A tryptophan set in a strand, with other hydrophobic side chains and many lysines around it, marks the binding site on the target, a DUF3788 family protein from Bacteroidota. The binder is a helical minibinder of 65 residues. All structures and binding effects described here are computed, not measured.

Target sequence: MNETMLLREKEVIPDDHTLEMAMGIVYPVYHKLMNIIKSEANGLTCQWNYYNDGKAWLMKAVWKKKTVFWLSVWEGYFKVGFFFTEKTITGIHELPISQMIKDSIPDARPVGRLIPLSINVEKTDQTDDLIQLVNYKKHLK

Starting binder: MFSRRMFLKMYLLALLDAIDHGEGSEEEKEELAKEAEEVIEELSNPEDDTEESLKEVMDEYNEQQ

In silico complex, binder last:
Amino acid sequence: MNETMLLREKEVIPDDHTLEMAMGIVYPVYHKLMNIIKSEANGLTCQWNYYNDGKAWLMKAVWKKKTVFWLSVWEGYFKVGFFFTEKTITGIHELPISQMIKDSIPDARPVGRLIPLSINVEKTDQTDDLIQLVNYKKHLK
Amino acid sequence: MFSRRMFLKMYLLALLDAIDHGEGSEEEKEELAKEAEEVIEELSNPEDDTEESLKEVMDEYNEQQ
Repeated sequence: MNETMLLREKEVIPDDHTLEMAMGIVYPVYHKLMNIIKSEANGLTCQWNYYNDGKAWLMKAVWKKKTVFWLSVWEGYFKVGFFFTEKTITGIHELPISQMIKDSIPDARPVGRLIPLSINVEKTDQTDDLIQLVNYKKHLK
Repeated sequence: MFSRRMFLKMYLLALLDAIDHGEGSEEEKEELAKEAEEVIEELSNPEDDTEESLKEVMDEYNEQQ
């Protein structure tokens, strides 16, 4: 299956209209997730940056000064990416989240000590799991 | 699919977050710092680093702090 990344033009700023057009039917899922994480209870801020090396806009979700996740837009879904350490990845298995996410944790790391966890998001019923991961990441020490 | 350099930029940001924001013991932070130095070195390679990849990462990180 070919994966097609969207938001590749630096001049096309990812405002709400652009995001709605790019995401299509998954935009309501994105919008719901954003409302939850930016709420007063969760306190995340979100910023879009264009990365010249990859020629794409990515969103970074930040709590205080800590990056919680990155978001990229793809045809048919958006991708939410986290990084964990060897120590902190183990707690994910204890979270009340789908086994599919737990099974997706890579056994081998391509670069080093951080372990990437990526979730392709296309349905509203994935939102609870994402919030569990967000809260877990926010409060790691 | 992310290019290697774009992945390494995101990875370096994640390493700096882990070091500065308490994702481990002091020993773990020392190991993360050593890895960050290795990634910094790769992002600066070849010597003529014309893409400014490292500067972009450090500017983004510093703005967040």

Binder helix 1 lies across target L58, W70, F83 and L114, while helix 2 meets target R113 and helix 3 meets target K60. Each design is built from, and compared with, the best so far, called the template. Substitutions always refer to the binder.

The first design combines G24Q and Q64D, and the predicted outcome for binding is a decline. Binder G24 makes a backbone hydrogen bond with target K141, which glutamine loses. Aspartate at 64 forms a salt bridge with target K60 but gives up hydrogen bonds to target T67 and the K65 backbone, possibly a poor exchange.

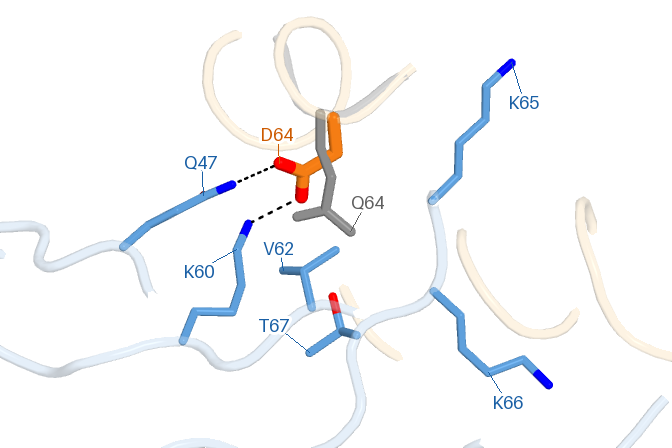
Q64D near target K60, K65 and T67, with the old side chain gray, the new one orange and target residues blue. The close-ups each come from a single predicted structure, whose polar contacts are dashed; a bond that most other predictions lack is treated as absent in the text.

For the design with F2M, E28R, E31H and E56F, predicted binding strength shrinks sharply. No reliable pose emerges. In the template, binder F2 rests on target M5 and L58, while binder E28 and E31 meet target K87 and R113, so removing those acids may spoil a charge match.

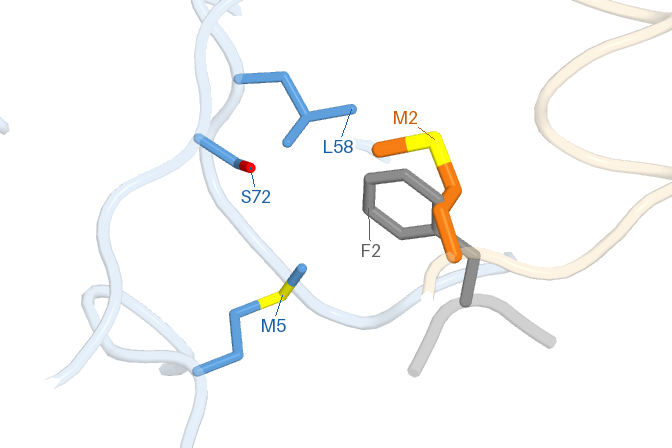
F2M beside target M5, L58 and S72.

Between the template and the design with E51S and E63R, the better predicted binder is the new design, which becomes the template. Neither position touches the target steadily, before or after. Binder R5 gains a salt bridge with target D53, but the contacts offer no direct explanation.

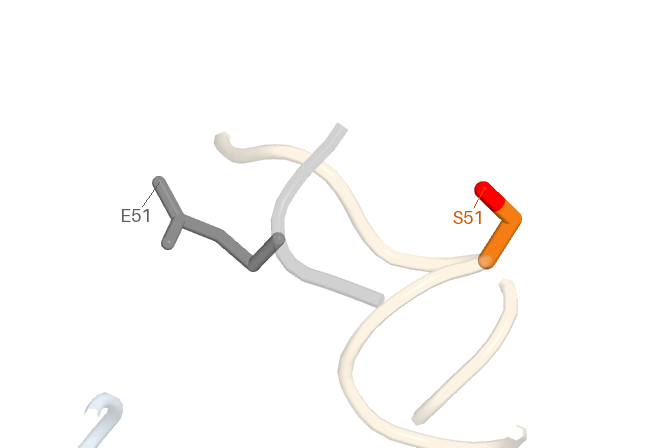
E51S, with the old binder laid onto the new pose and no target residue near enough to draw.

With F2Y, A14V, E35V and Q64Y, predicted binding is greatly diminished. The binder cannot be placed with confidence. Valine at 14 may crowd target F83, and tyrosine at 64 may not reproduce glutamine's hydrogen bonds to target K60 and T67.

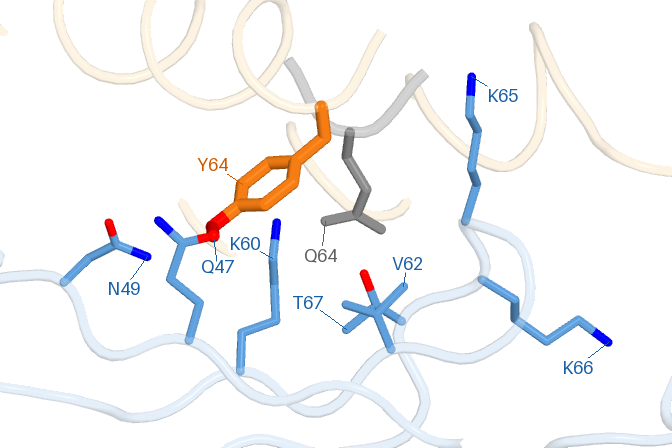
Q64Y among target K60, V62, K65 and T67.

Against the template, L13F and H21N are predicted to make a far better binder, and both are carried forward. Leucine at 13 touches target W70, whereas phenylalanine also reaches target K60. Asparagine at 21 only grazes target K65, where histidine had packed. An aromatic ring suits both an indole and a lysine's aliphatic stem, making L13F the likelier cause, although it is not isolated.

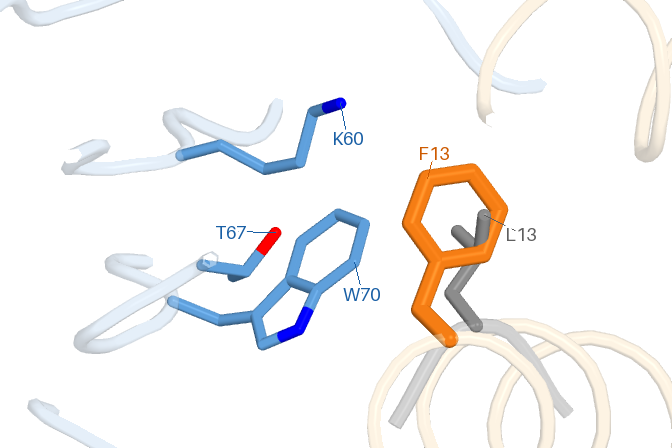
L13F beside target K60, T67 and W70.

Applied to this template, R5E, M6E, D17I and E52D are predicted to be highly detrimental to binding. The pose is unresolved. Binder R5 had paired with target D53, and binder M6 had nestled against target Y51, D53 and L58. Glutamates here would plausibly repel the aspartate and bury charge.

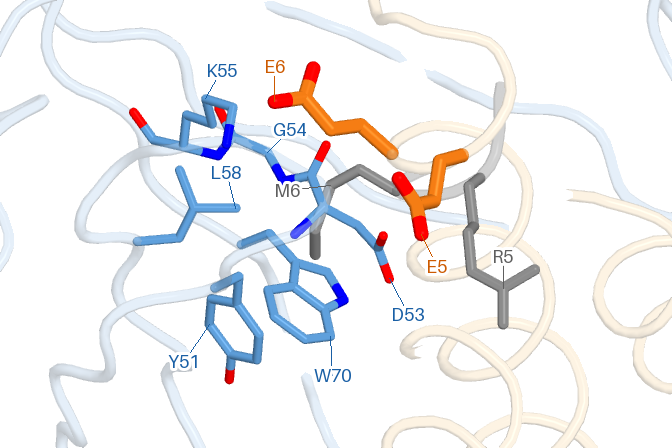
M6E and R5E near target Y51, D53 and L58, laid onto the template's pose.

The binder next receives D17L and N21D, and the computed outcome is a steep decline in binding, with no dependable pose. Leucine's side chain cannot replace the hydrogen bond from binder D17 to the backbone of target T67. The new charge at 21, previously a marginal contact with target K65, may also contribute.

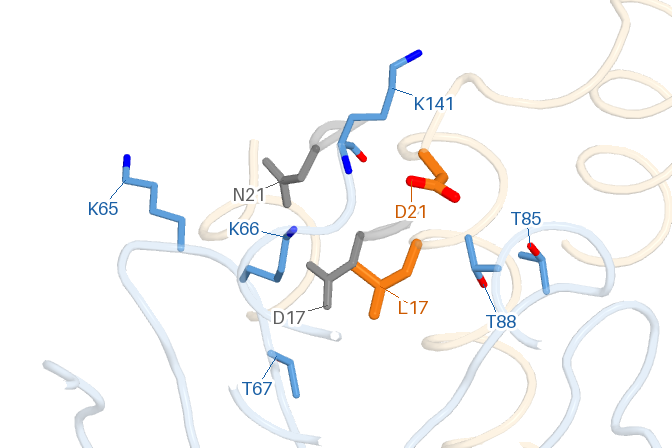
D17L and N21D near target K65, K66 and T67.

For the design with M6L, A14G, D17S and S25T, predicted binding strength grows, and it becomes the template. Leucine at 6 keeps methionine's contacts, and serine at 17 keeps the bond to target T67. Glycine at 14 gives up packing against target F83, while threonine at 25 merely brushes target K87. Binder F2 now reaches target W74 and binder K9 moves from target D53 to Y51, suggesting a resettling that no single substitution can claim.

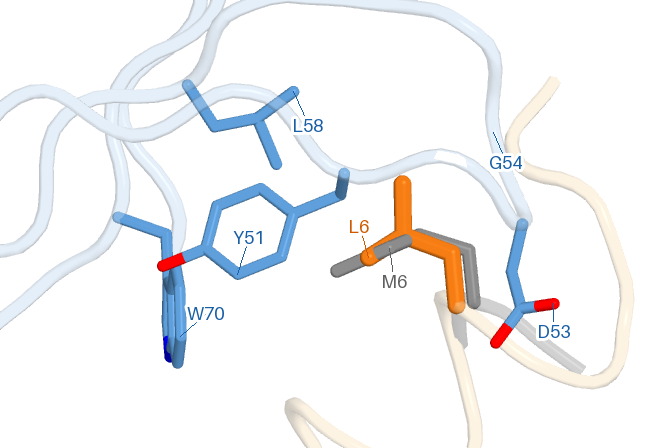
M6L among target Y51, D53, G54 and L58.

Between the template and the design with F7N, Y11F, E23F and E52R, the better predicted binder is by far the template. The new contacts are uncertain. The substitutions remove a ring that lay on target F83, a hydroxyl that probably bonded to the backbone of target R113 and L114, and an acid paired with target K66 and K137.

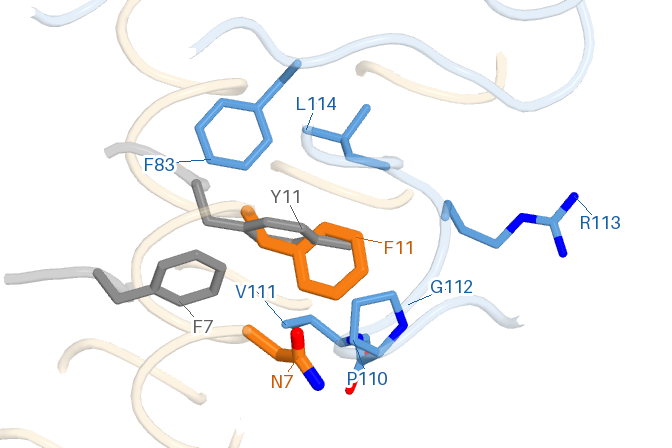
Y11F and F7N near target F83, R113 and L114, laid onto the template's pose.

With R5K and Y11E, modelled binding is severely diminished. Lysine at 5 stays against target D53 but loses the salt bridge. Glutamate at 11 only skims target F83 and L114, losing tyrosine's packing and backbone hydrogen bonds. A carboxylate seems ill suited to this hydrophobic patch.

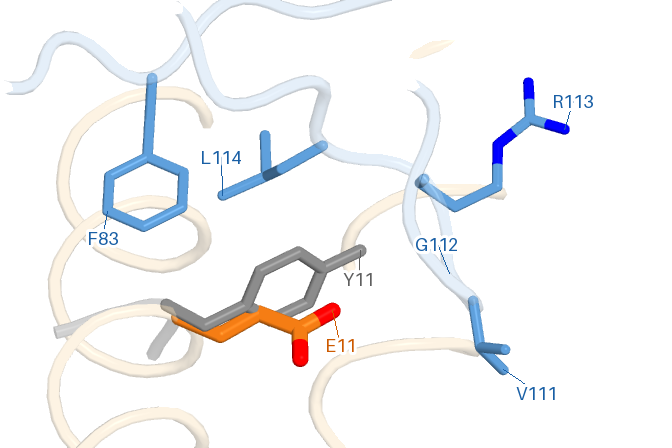
Y11E beside target F83, R113 and L114.

Against the template, S17D and Q64H are predicted to make a poorer binder. The restored aspartate still bonds to the backbone of target T67. Histidine lies against target V62 and K65 without glutamine's hydrogen bonds, and binder E28 lets go of target T85 and K87. Either loss could explain the result.

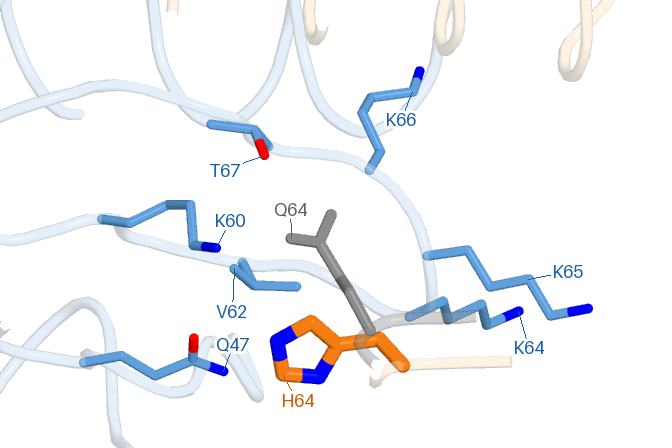
Q64H among target K60, V62, K65 and T67.

Applied together, F7H and N21D are predicted to be strongly detrimental to binding. Aspartate at 21 gains a salt bridge with target K66, but histidine at 7 loses phenylalanine's hold on target F83. Lost aromatic packing is a plausible cause, although N21D has now appeared in two much poorer designs.

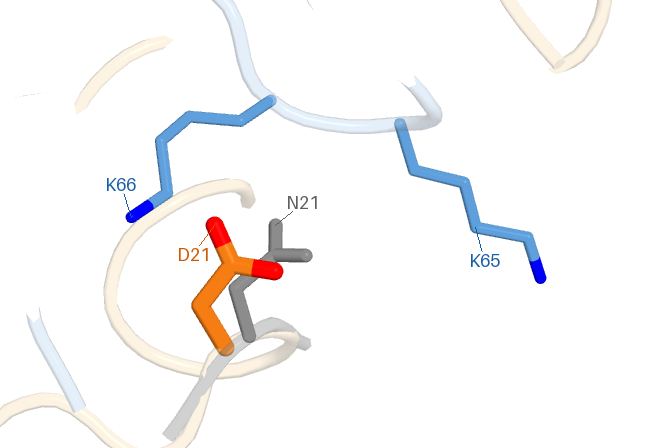
N21D beside target K65 and K66.

Another design introduces E23G and E52L, and the expected outcome is a large decline in binding, without a trustworthy pose. Glycine cannot keep the salt bridges from binder E23 to target K66 and K137. That may outweigh any relief from removing the charge of binder E52 near target D53.

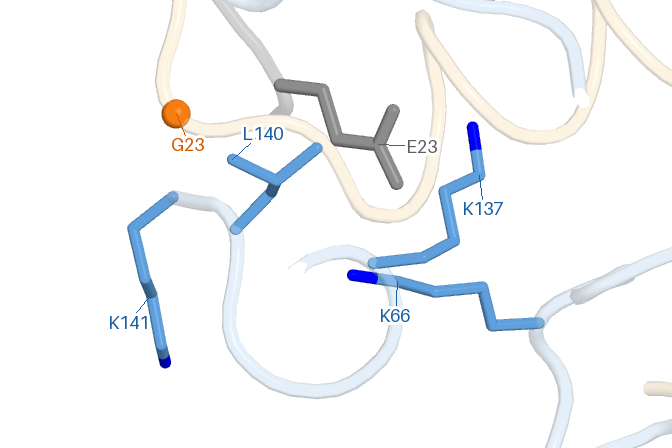
E23G near target K66, K137 and L140, laid onto the template's pose.

For the design with Y11S, G24T, T50R and Q64Y, predicted binding strength falls steeply, and the placement is uncertain. Binder positions 24 and 50 had scarcely met the target. Suspicion therefore falls on serine, probably too short to span target F83 and L114, and on the loss of binder Q64.

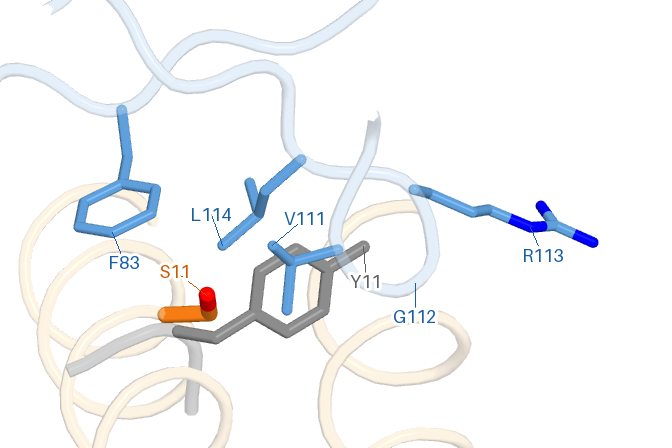
Y11S beside target F83, R113 and L114.

Between the template and the design with Y11R and Q64R, the template is predicted to bind far better. No convincing complex is obtained. Both substitutions replace neutral hydrogen-bonding residues with positive charges, which target R113, K60 and K65 may repel.

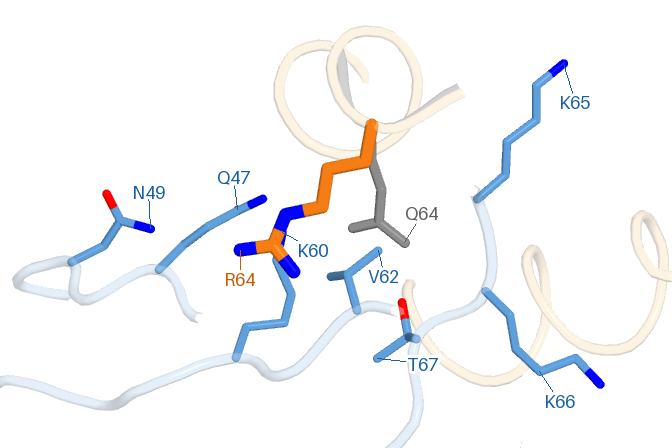
Q64R near target K60, K65 and T67, laid onto the template's pose.

With F7Y and E23K, computed binding is much diminished, and the pose is again undetermined. Lysine at 23 would face target K66 and K137, presumably turning attraction into repulsion. The added hydroxyl at 7 may also disturb packing against target F83.

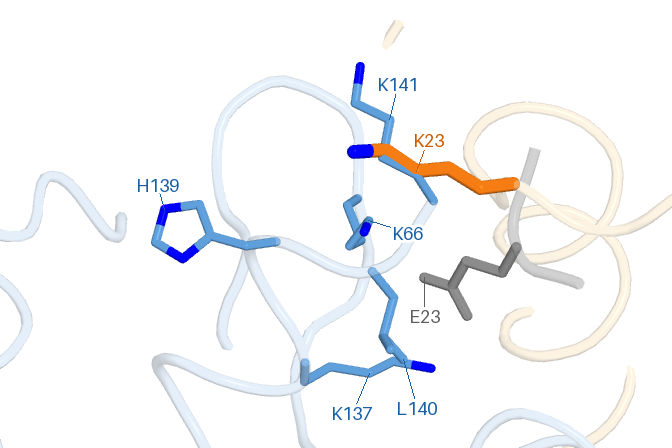
E23K near target K66, K137 and K141, laid onto the template's pose.

Against the template, F13Y, E31Q, E35D and Q65E are predicted to leave a poorer binder. Tyrosine at 13 keeps contact with target K60 and W70. However, glutamine at 31 loses the salt bridge to target R113, aspartate at 35 no longer packs against that arginine, and position 65 loses its backbone bond to target K65. These peripheral losses may account for the decline.

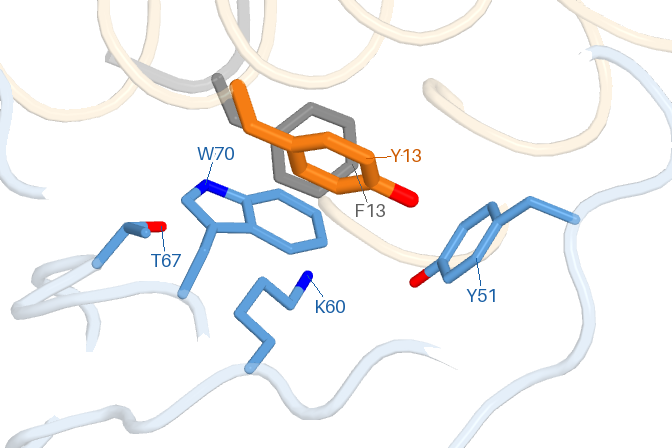
F13Y among target Y51, K60, T67 and W70.

The best design overall carries M6L, L13F, A14G, D17S, H21N, S25T, E51S and E63R. It is predicted to bind far better than the starting binder, through a confidently modelled interface.

Final binder: MFSRRLFLKMYLFGLLSAIDNGEGTEEEKEELAKEAEEVIEELSNPEDDTSESLKEVMDEYNRQQ

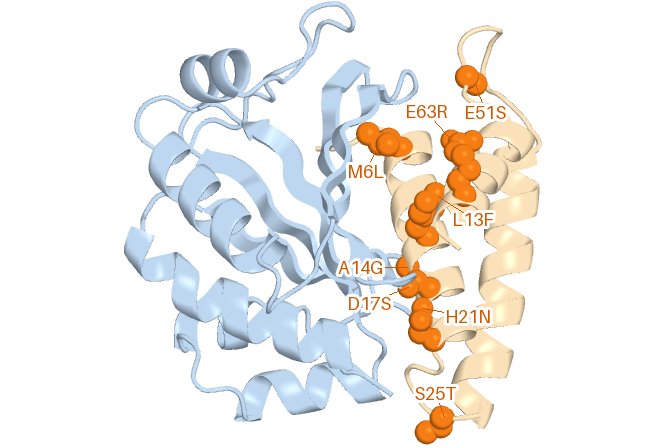
The final complex, with the target pale blue, the binder pale orange and side chains that differ from the start as orange spheres.

Because the substitutions come in groups, preferences at single positions remain inferences. The predictions favor a hydrophobic face on binder helix 1: L6 against target Y51 and L58, F7 and M10 against target F83, and F13 against target W70 and K60. They also favor neutral hydrogen-bonding side chains: binder Y11 for the backbone of target R113 and L114, and binder S17 and Q64 for target T67.

At the rim, they favor complementary charges, with binder E23 facing target K66 and K137, binder E31 facing target R113, and binder R5 facing target D53. They disfavor designs that make binder positions 6 or 7 more polar, put a bulky hydrophobic residue at 17, replace Y11 or Q64, or remove the acids that meet the target's basic edge.